Researcher: Which surface does the nanobody cover on our target, a mannose-6-phosphate isomerase type II C-terminal domain-containing protein?

Target sequence: MLIPDAWRKTPKHRSPWGYYQILTDMPDHRIRRIVVYPGQSLSYQRHFHRSEHWYVIQGYAAVIKNGIGYALSQGKAIDLPVECWHRISNQGKENLVFIEIQTGDNFSDNDIERAEDDYGRV

Starting nanobody: QVQLVESGGGLVQAGGSLRLSCAASGSISNFFSVGWYRQAPGKQRELVAVINSRGGTAYADSVEGRSTISSDNAKNTVYLQLSSLKPEDTAVYYCNALVFVSPGSDILPQYWGQGTQVTVSS

Modelled complex:
Amino acid sequence: MLIPDAWRKTPKHRSPWGYYQILTDMPDHRIRRIVVYPGQSLSYQRHFHRSEHWYVIQGYAAVIKNGIGYALSQGKAIDLPVECWHRISNQGKENLVFIEIQTGDNFSDNDIERAEDDYGRV
Amino acid sequence: QVQLVESGGGLVQAGGSLRLSCAASGSISNFFSVGWYRQAPGKQRELVAVINSRGGTAYADSVEGRSTISSDNAKNTVYLQLSSLKPEDTAVYYCNALVFVSPGSDILPQYWGQGTQVTVSS
């Protein structure tokens, strides 16, 4: 099935590292499409009330999961259980695009603890 | 097992230049990425520049146009050339490498150097 223009109209939530779009937001899951610009990373962080599954659509990512690095190319995935420390980095020259599936009972932006911020945000 | 040793830091006047070197003991021929990070007193560590195994480079906005990252694979060394230095560039500069544990593995051990101090006086 083709849904040609829906993707162009989905609001982007911008940050210095890239942006995300909320694709589904339900009481028991949330799905985001996340774009990370070349050389950018999300912060090293964990959540107390949700787990995440990341599936790479495009690009080449390094994921640090509880201190261990994993390479993810197109079609690769990783599970990030609740309270798992995680970070994804785009260390290539193309955009990194991945789908994030959140499960749990709290998807608030306040459900985050950060250890490092690689972008120099002061 | 890879060990990283940074060198080339020091005291420099504003407007000056430095070349930082990150020498690896052990092979980085199978690297995912090598990057330079910096941390100023009271600030979080931030990316400065990164080079990946697919030939791409990326730079933080704060140093874009004033920095060049390059590699010399024969010497297992990555360089960061910094020019037009500003007092705000004062920091400890760290080398970071993500290196595949073996060909075909998705596991990326992460290695950090001890850091080299760069101090830019006005």

Modeller: The site spans strand residues A61, A62, I64, I68 to A71 and R87, and loop residues P38 to Q40, Y60, Q91 to K93, D117 and Y119. Numbering is sequential along each chain, with no antibody scheme. Every structure and change in binding here is computed, not measured. The starting nanobody, our current lead, has no reliable pose.

Researcher: What does I107->P do in the nanobody's CDR3?

Modeller: It is predicted to bind worse. Proline restricts the backbone, but neither design docks convincingly, so the cause is unclear.

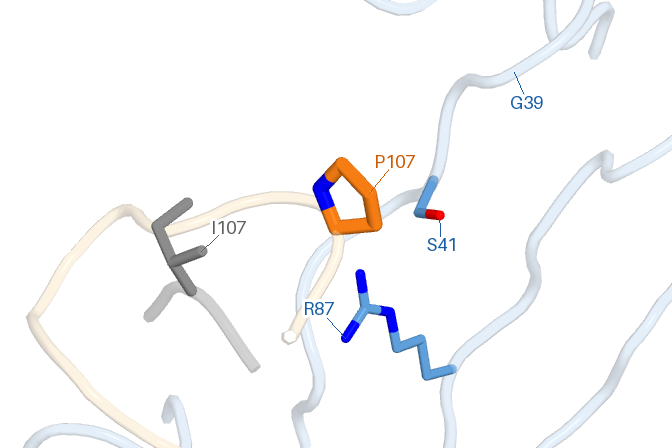
I107->P near target G39, S41 and R87, with the old binder overlaid on the new pose and the old side chain gray, the new orange and the target blue. Each close-up shows one of several predicted models, with close polar atoms joined by dashes; the text counts only contacts that most of the models share.

Researcher: And L108->V, next door?

Modeller: Predicted binding is weaker. Valine is shorter and branches nearer the backbone, though there is still no dependable pose to interpret.

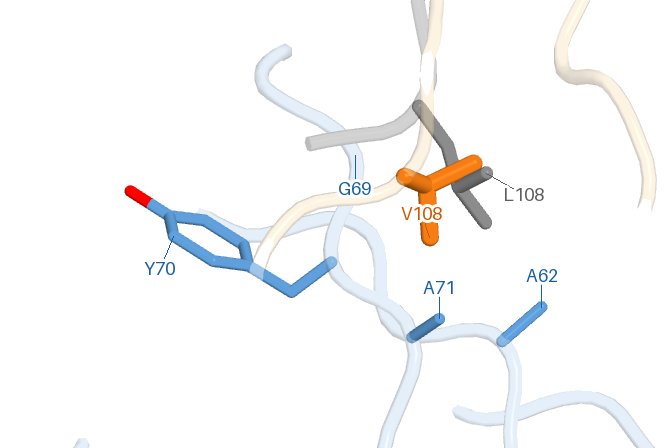
L108->V with target A62, G69, Y70 and A71.

Researcher: What about F32->L in CDR1?

Modeller: That is computed to be unfavorable. An aromatic ring gives way to an aliphatic chain, with the placement uncertain before and after.

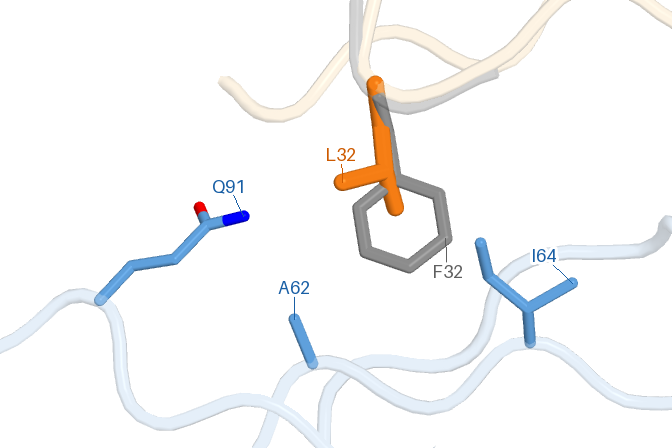
F32->L near target A62, I64 and Q91, with the old binder overlaid on the new pose.

Researcher: And S33->Y + R54->K + L98->S + D106->L, across the CDRs?

Modeller: This variant is predicted to bind worse. It has no settled pose either, and no single mutation can be blamed. The starting sequence remains the current lead.

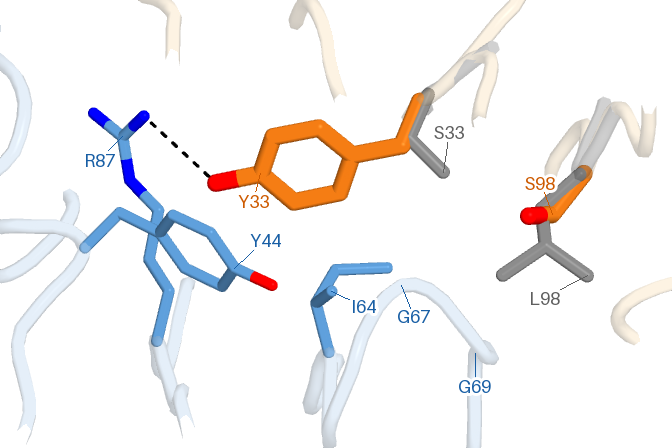
S33->Y and L98->S near target Y44, I64 and R87, with the old binder overlaid on the new pose.

Researcher: How does S53->E in CDR2 fare?

Modeller: It is predicted to strengthen binding. A credible pose appears, with E53 hydrogen-bonded to target Y60. Glutamate reaches farther than serine and is a good acceptor for a tyrosine hydroxyl, which may help position the nanobody. This becomes the current lead.

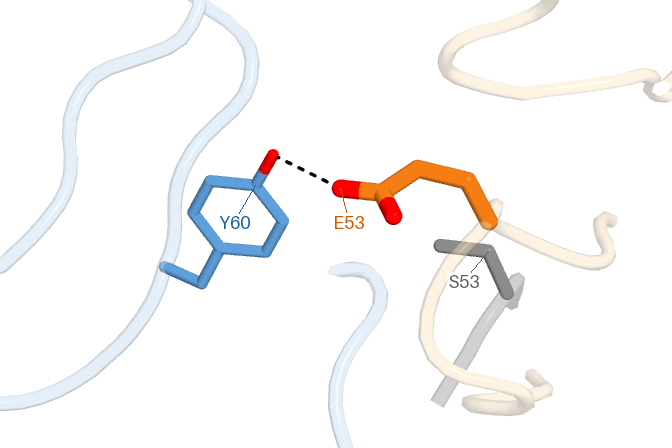
S53->E with target Y60.

Researcher: On that background, what does I107->R do?

Modeller: Predicted binding is much weaker. I107 rests against target Y70, and with arginine the pose becomes uncertain. This interface may be too fragile to exchange a compact hydrophobic group for a flexible, charged one.

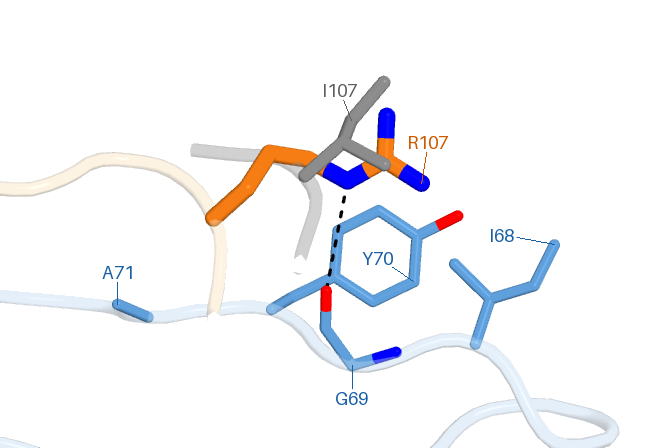
I107->R with target I68, G69, Y70 and A71.

Researcher: And F100->L in CDR3?

Modeller: It is predicted to bind far worse. F100 only grazes target Y60 and A71, yet leucine leaves no reliable pose. Such light contact hardly explains the loss; the ring may help shape the loop.

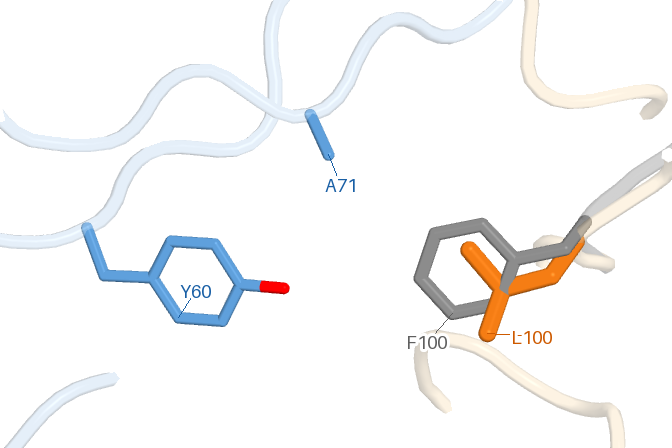
F100->L overlaid on the earlier pose, with target Y60 and A71.

Researcher: What about F32->D + L98->W + D106->Y + I107->L?

Modeller: The set is computed to be strongly unfavorable. In the current lead, F32 lies against target Y60, A62 and A71, L98 against I64, and I107 against Y70, while D106 forms a backbone hydrogen bond with A71. The variant has no trustworthy pose. Charge beside the alanines or extra bulk could be responsible, but the effects cannot be separated.

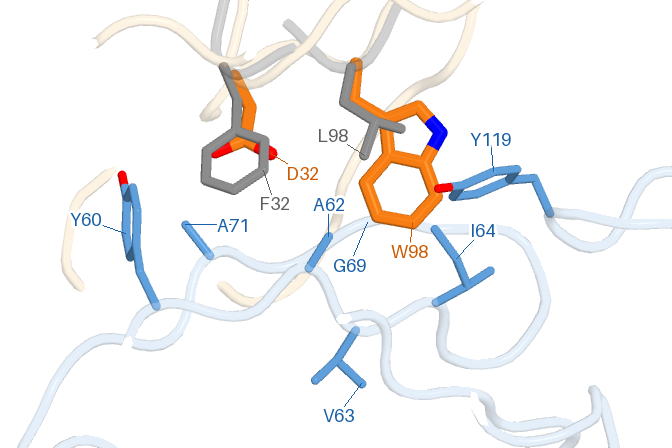
F32->D and L98->W overlaid on the earlier pose, with target Y60, A62, I64 and A71.

Researcher: And F32->H alone?

Modeller: It is predicted to weaken binding sharply, and the pose is again unresolved. Histidine is smaller and more polar than phenylalanine, so in this background it may cover target Y60, A62 and A71 too poorly.

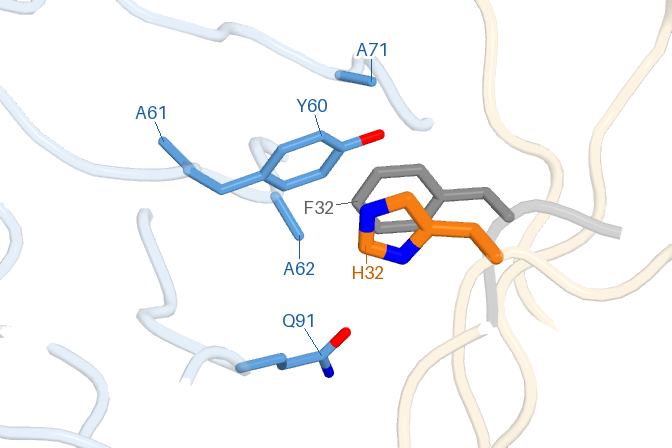
F32->H with target Y60, A62, A71 and Q91.

Researcher: What happens with E53->L?

Modeller: Predicted binding is far weaker. Leucine cannot make glutamate's hydrogen bond to target Y60, and the docking becomes unreliable. Since serine also gives no firm pose, the position seems to need both reach and polarity.

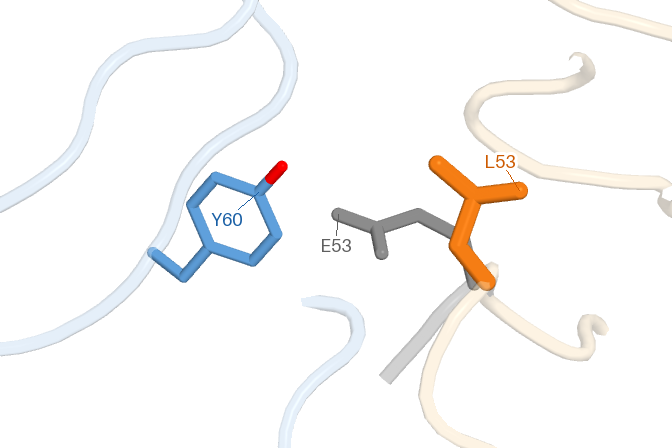
E53->L overlaid on the earlier pose, with target Y60.

Researcher: How about G56->D + A58->S in CDR2?

Modeller: The pair is predicted to bind better and joins the current lead. G56 merely brushes target Q91 and K93, whereas D56 sits against K93 and forms a salt bridge with it. S58 touches target G39 more lightly than alanine does. The charge pairing is a plausible reason, though neither mutation is seen alone.

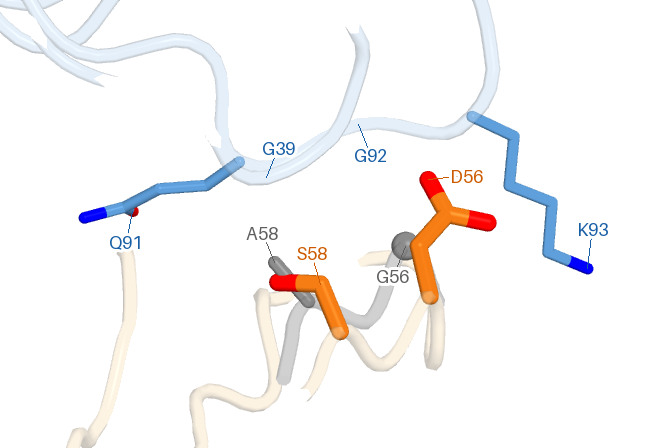
G56->D and A58->S with target G39, Q91, G92 and K93.

Researcher: What does I107->R do with those in place?

Modeller: It is again predicted to bind much worse. Isoleucine's contact with target Y70 gives way to an uncertain pose, so the CDR2 changes are not enough to accommodate arginine.

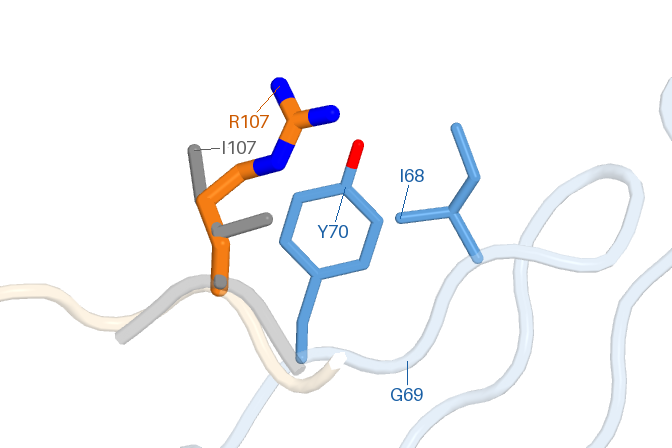
I107->R with target I68, G69 and Y70.

Researcher: And F100->Y?

Modeller: That is computed to be favorable, and it is carried forward. Tyrosine skims target Y60 and A71 just as phenylalanine does, so the contacts don't explain the gain. Taken with the leucine result, it suggests a preference for an aromatic ring.

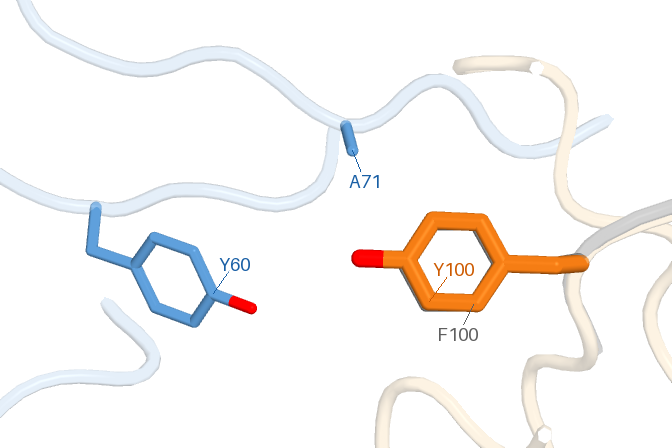
F100->Y with target Y60 and A71.

Researcher: What about Q110->E in CDR3?

Modeller: It is predicted to weaken binding greatly. Q110 makes glancing contact with target I64 and G67, while E110 forms a salt bridge with target R87. However, binder L98 comes away from target I64, and binder R45 from target R121. Lost packing may outweigh the new charge pair, so the current lead stays.

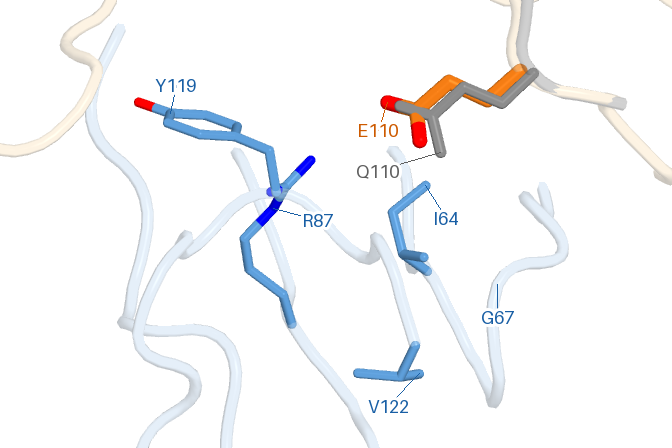
Q110->E with target I64, G67, R87 and Y119.

Researcher: And F32->H + L98->F + I107->R + Q110->E?

Modeller: Predicted binding is stronger, and this becomes the current lead. Where L98 meets only target I64, F98 spans A62, I64 and Q91. H32 keeps target Y60 and Q91 but gives up A62 and A71. R107 lies on target Y70 as isoleucine does, and E110 both rests on I64 and pairs with R87. Binder S33, L47 and N52 gain contact with target Q91, G39 and Y60 respectively, although R45 again loses R121.

Individually, F32->H, I107->R and Q110->E are each computed to be strongly unfavorable in earlier backgrounds. Perhaps F98 supplies hydrophobic coverage that lets them fit, but L98->F is never seen alone, so the gain belongs to the combination.

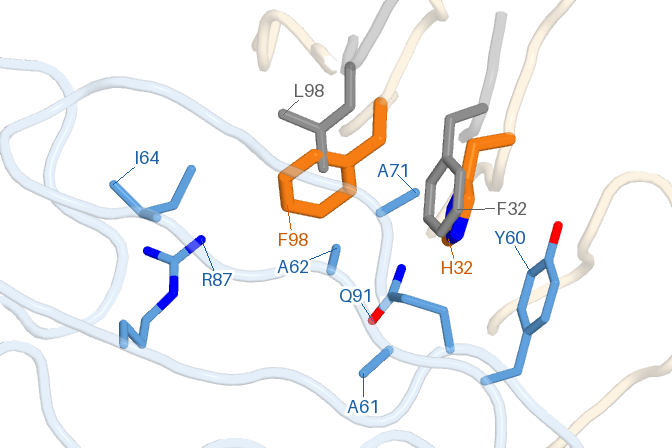
F32->H and L98->F with target Y60, A62, I64 and Q91.

Researcher: What does P109->D in CDR3 do?

Modeller: It is predicted to bind better and enters the current lead. Neither residue has a lasting contact with the target, so any explanation is indirect. Removing proline might let the loop settle more comfortably.

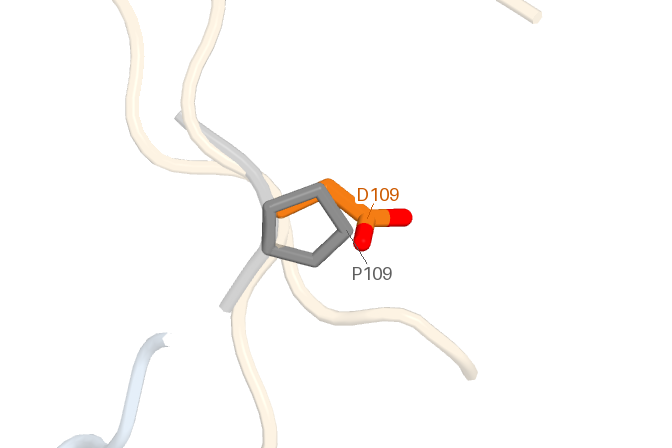
P109->D, with no target residue near enough to draw.

Researcher: And S33->N in CDR1?

Modeller: Predicted binding is much weaker. S33 hydrogen-bonds to target Q91; asparagine still touches Q91 but loses that bond. Binder V50 and F98 also lose Q91, and L108 loses target A62. The larger side chain probably pushes a snug junction apart.

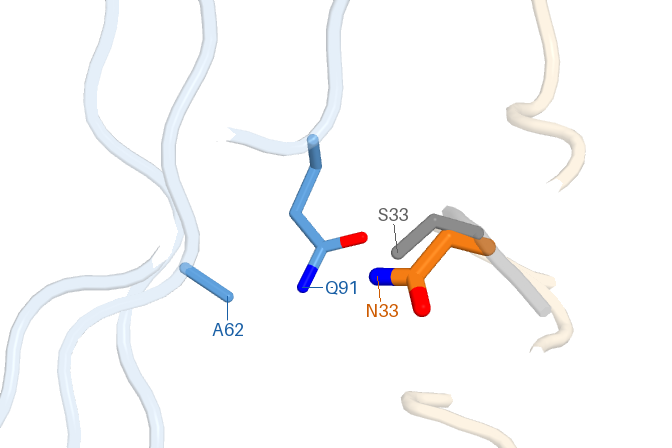
S33->N with target A62 and Q91.

Researcher: How does R54->I in CDR2 fare?

Modeller: Predicted binding is essentially unchanged. R54 leans on target Y60 and isoleucine makes no persistent contact, which suggests that this packing adds little. The current lead keeps arginine.

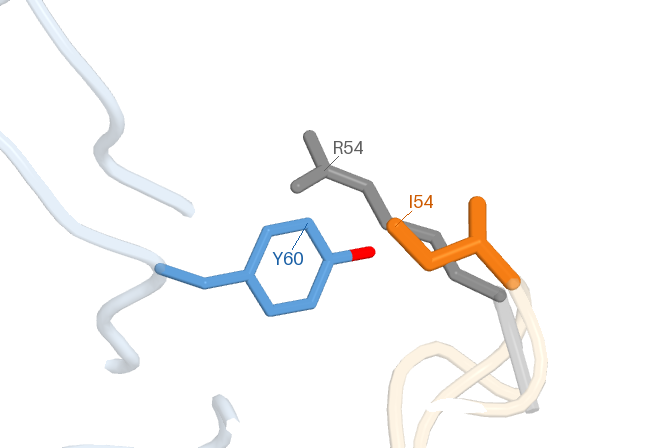
R54->I with target Y60.

Researcher: Which design is best overall?

Modeller: The one carrying F32->H + S53->E + G56->D + A58->S + L98->F + F100->Y + I107->R + P109->D + Q110->E. It is predicted to bind far better than the start, with a confidently modelled interface.

Final nanobody: QVQLVESGGGLVQAGGSLRLSCAASGSISNFHSVGWYRQAPGKQRELVAVINERGDTSYADSVEGRSTISSDNAKNTVYLQLSSLKPEDTAVYYCNAFVYVSPGSDRLDEYWGQGTQVTVSS

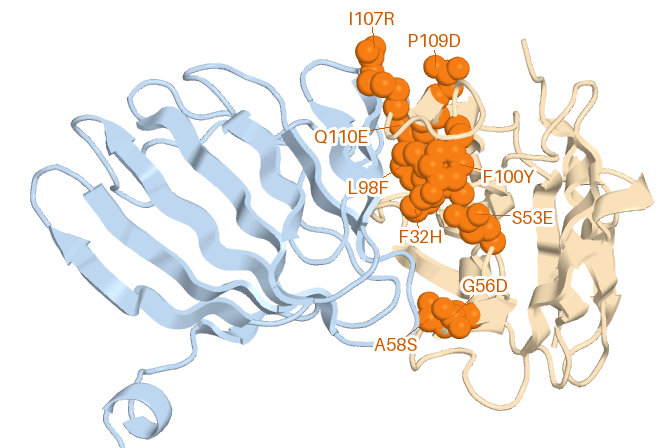
The whole final complex, with the target pale blue, the binder pale orange and side chains that differ from the start as orange spheres.

Researcher: So what does this target want from a binder?

Modeller: Around the target's loops, the predictions favor well-placed polar groups: glutamate at binder 53 to hydrogen-bond with Y60, and a small serine at 33 for Q91. Aspartate at 56, introduced alongside S58, complements target K93.

Along the strands, the favored design combines hydrophobic packing with backbone pairing. Binder F98 covers target A62, I64 and Q91, while L108 lies across A62 and G69 to A71. The backbones of binder D106 and L108 hydrogen-bond to those of target A71 and G69. Binder R107 rests on target I68 and Y70, and E110 pairs with R87. Position 100 does best with tyrosine, and 109 with aspartate over proline. Framework Y37, R45 and W112 gather around target Y119, though no variant probes them.

The predictions argue against leucine at binder 53 or 100, asparagine at 33, and salt bridges that come at the expense of packing. H32, R107 and E110 are favored only as a group with F98, so avoid introducing them singly into designs that lack the rest.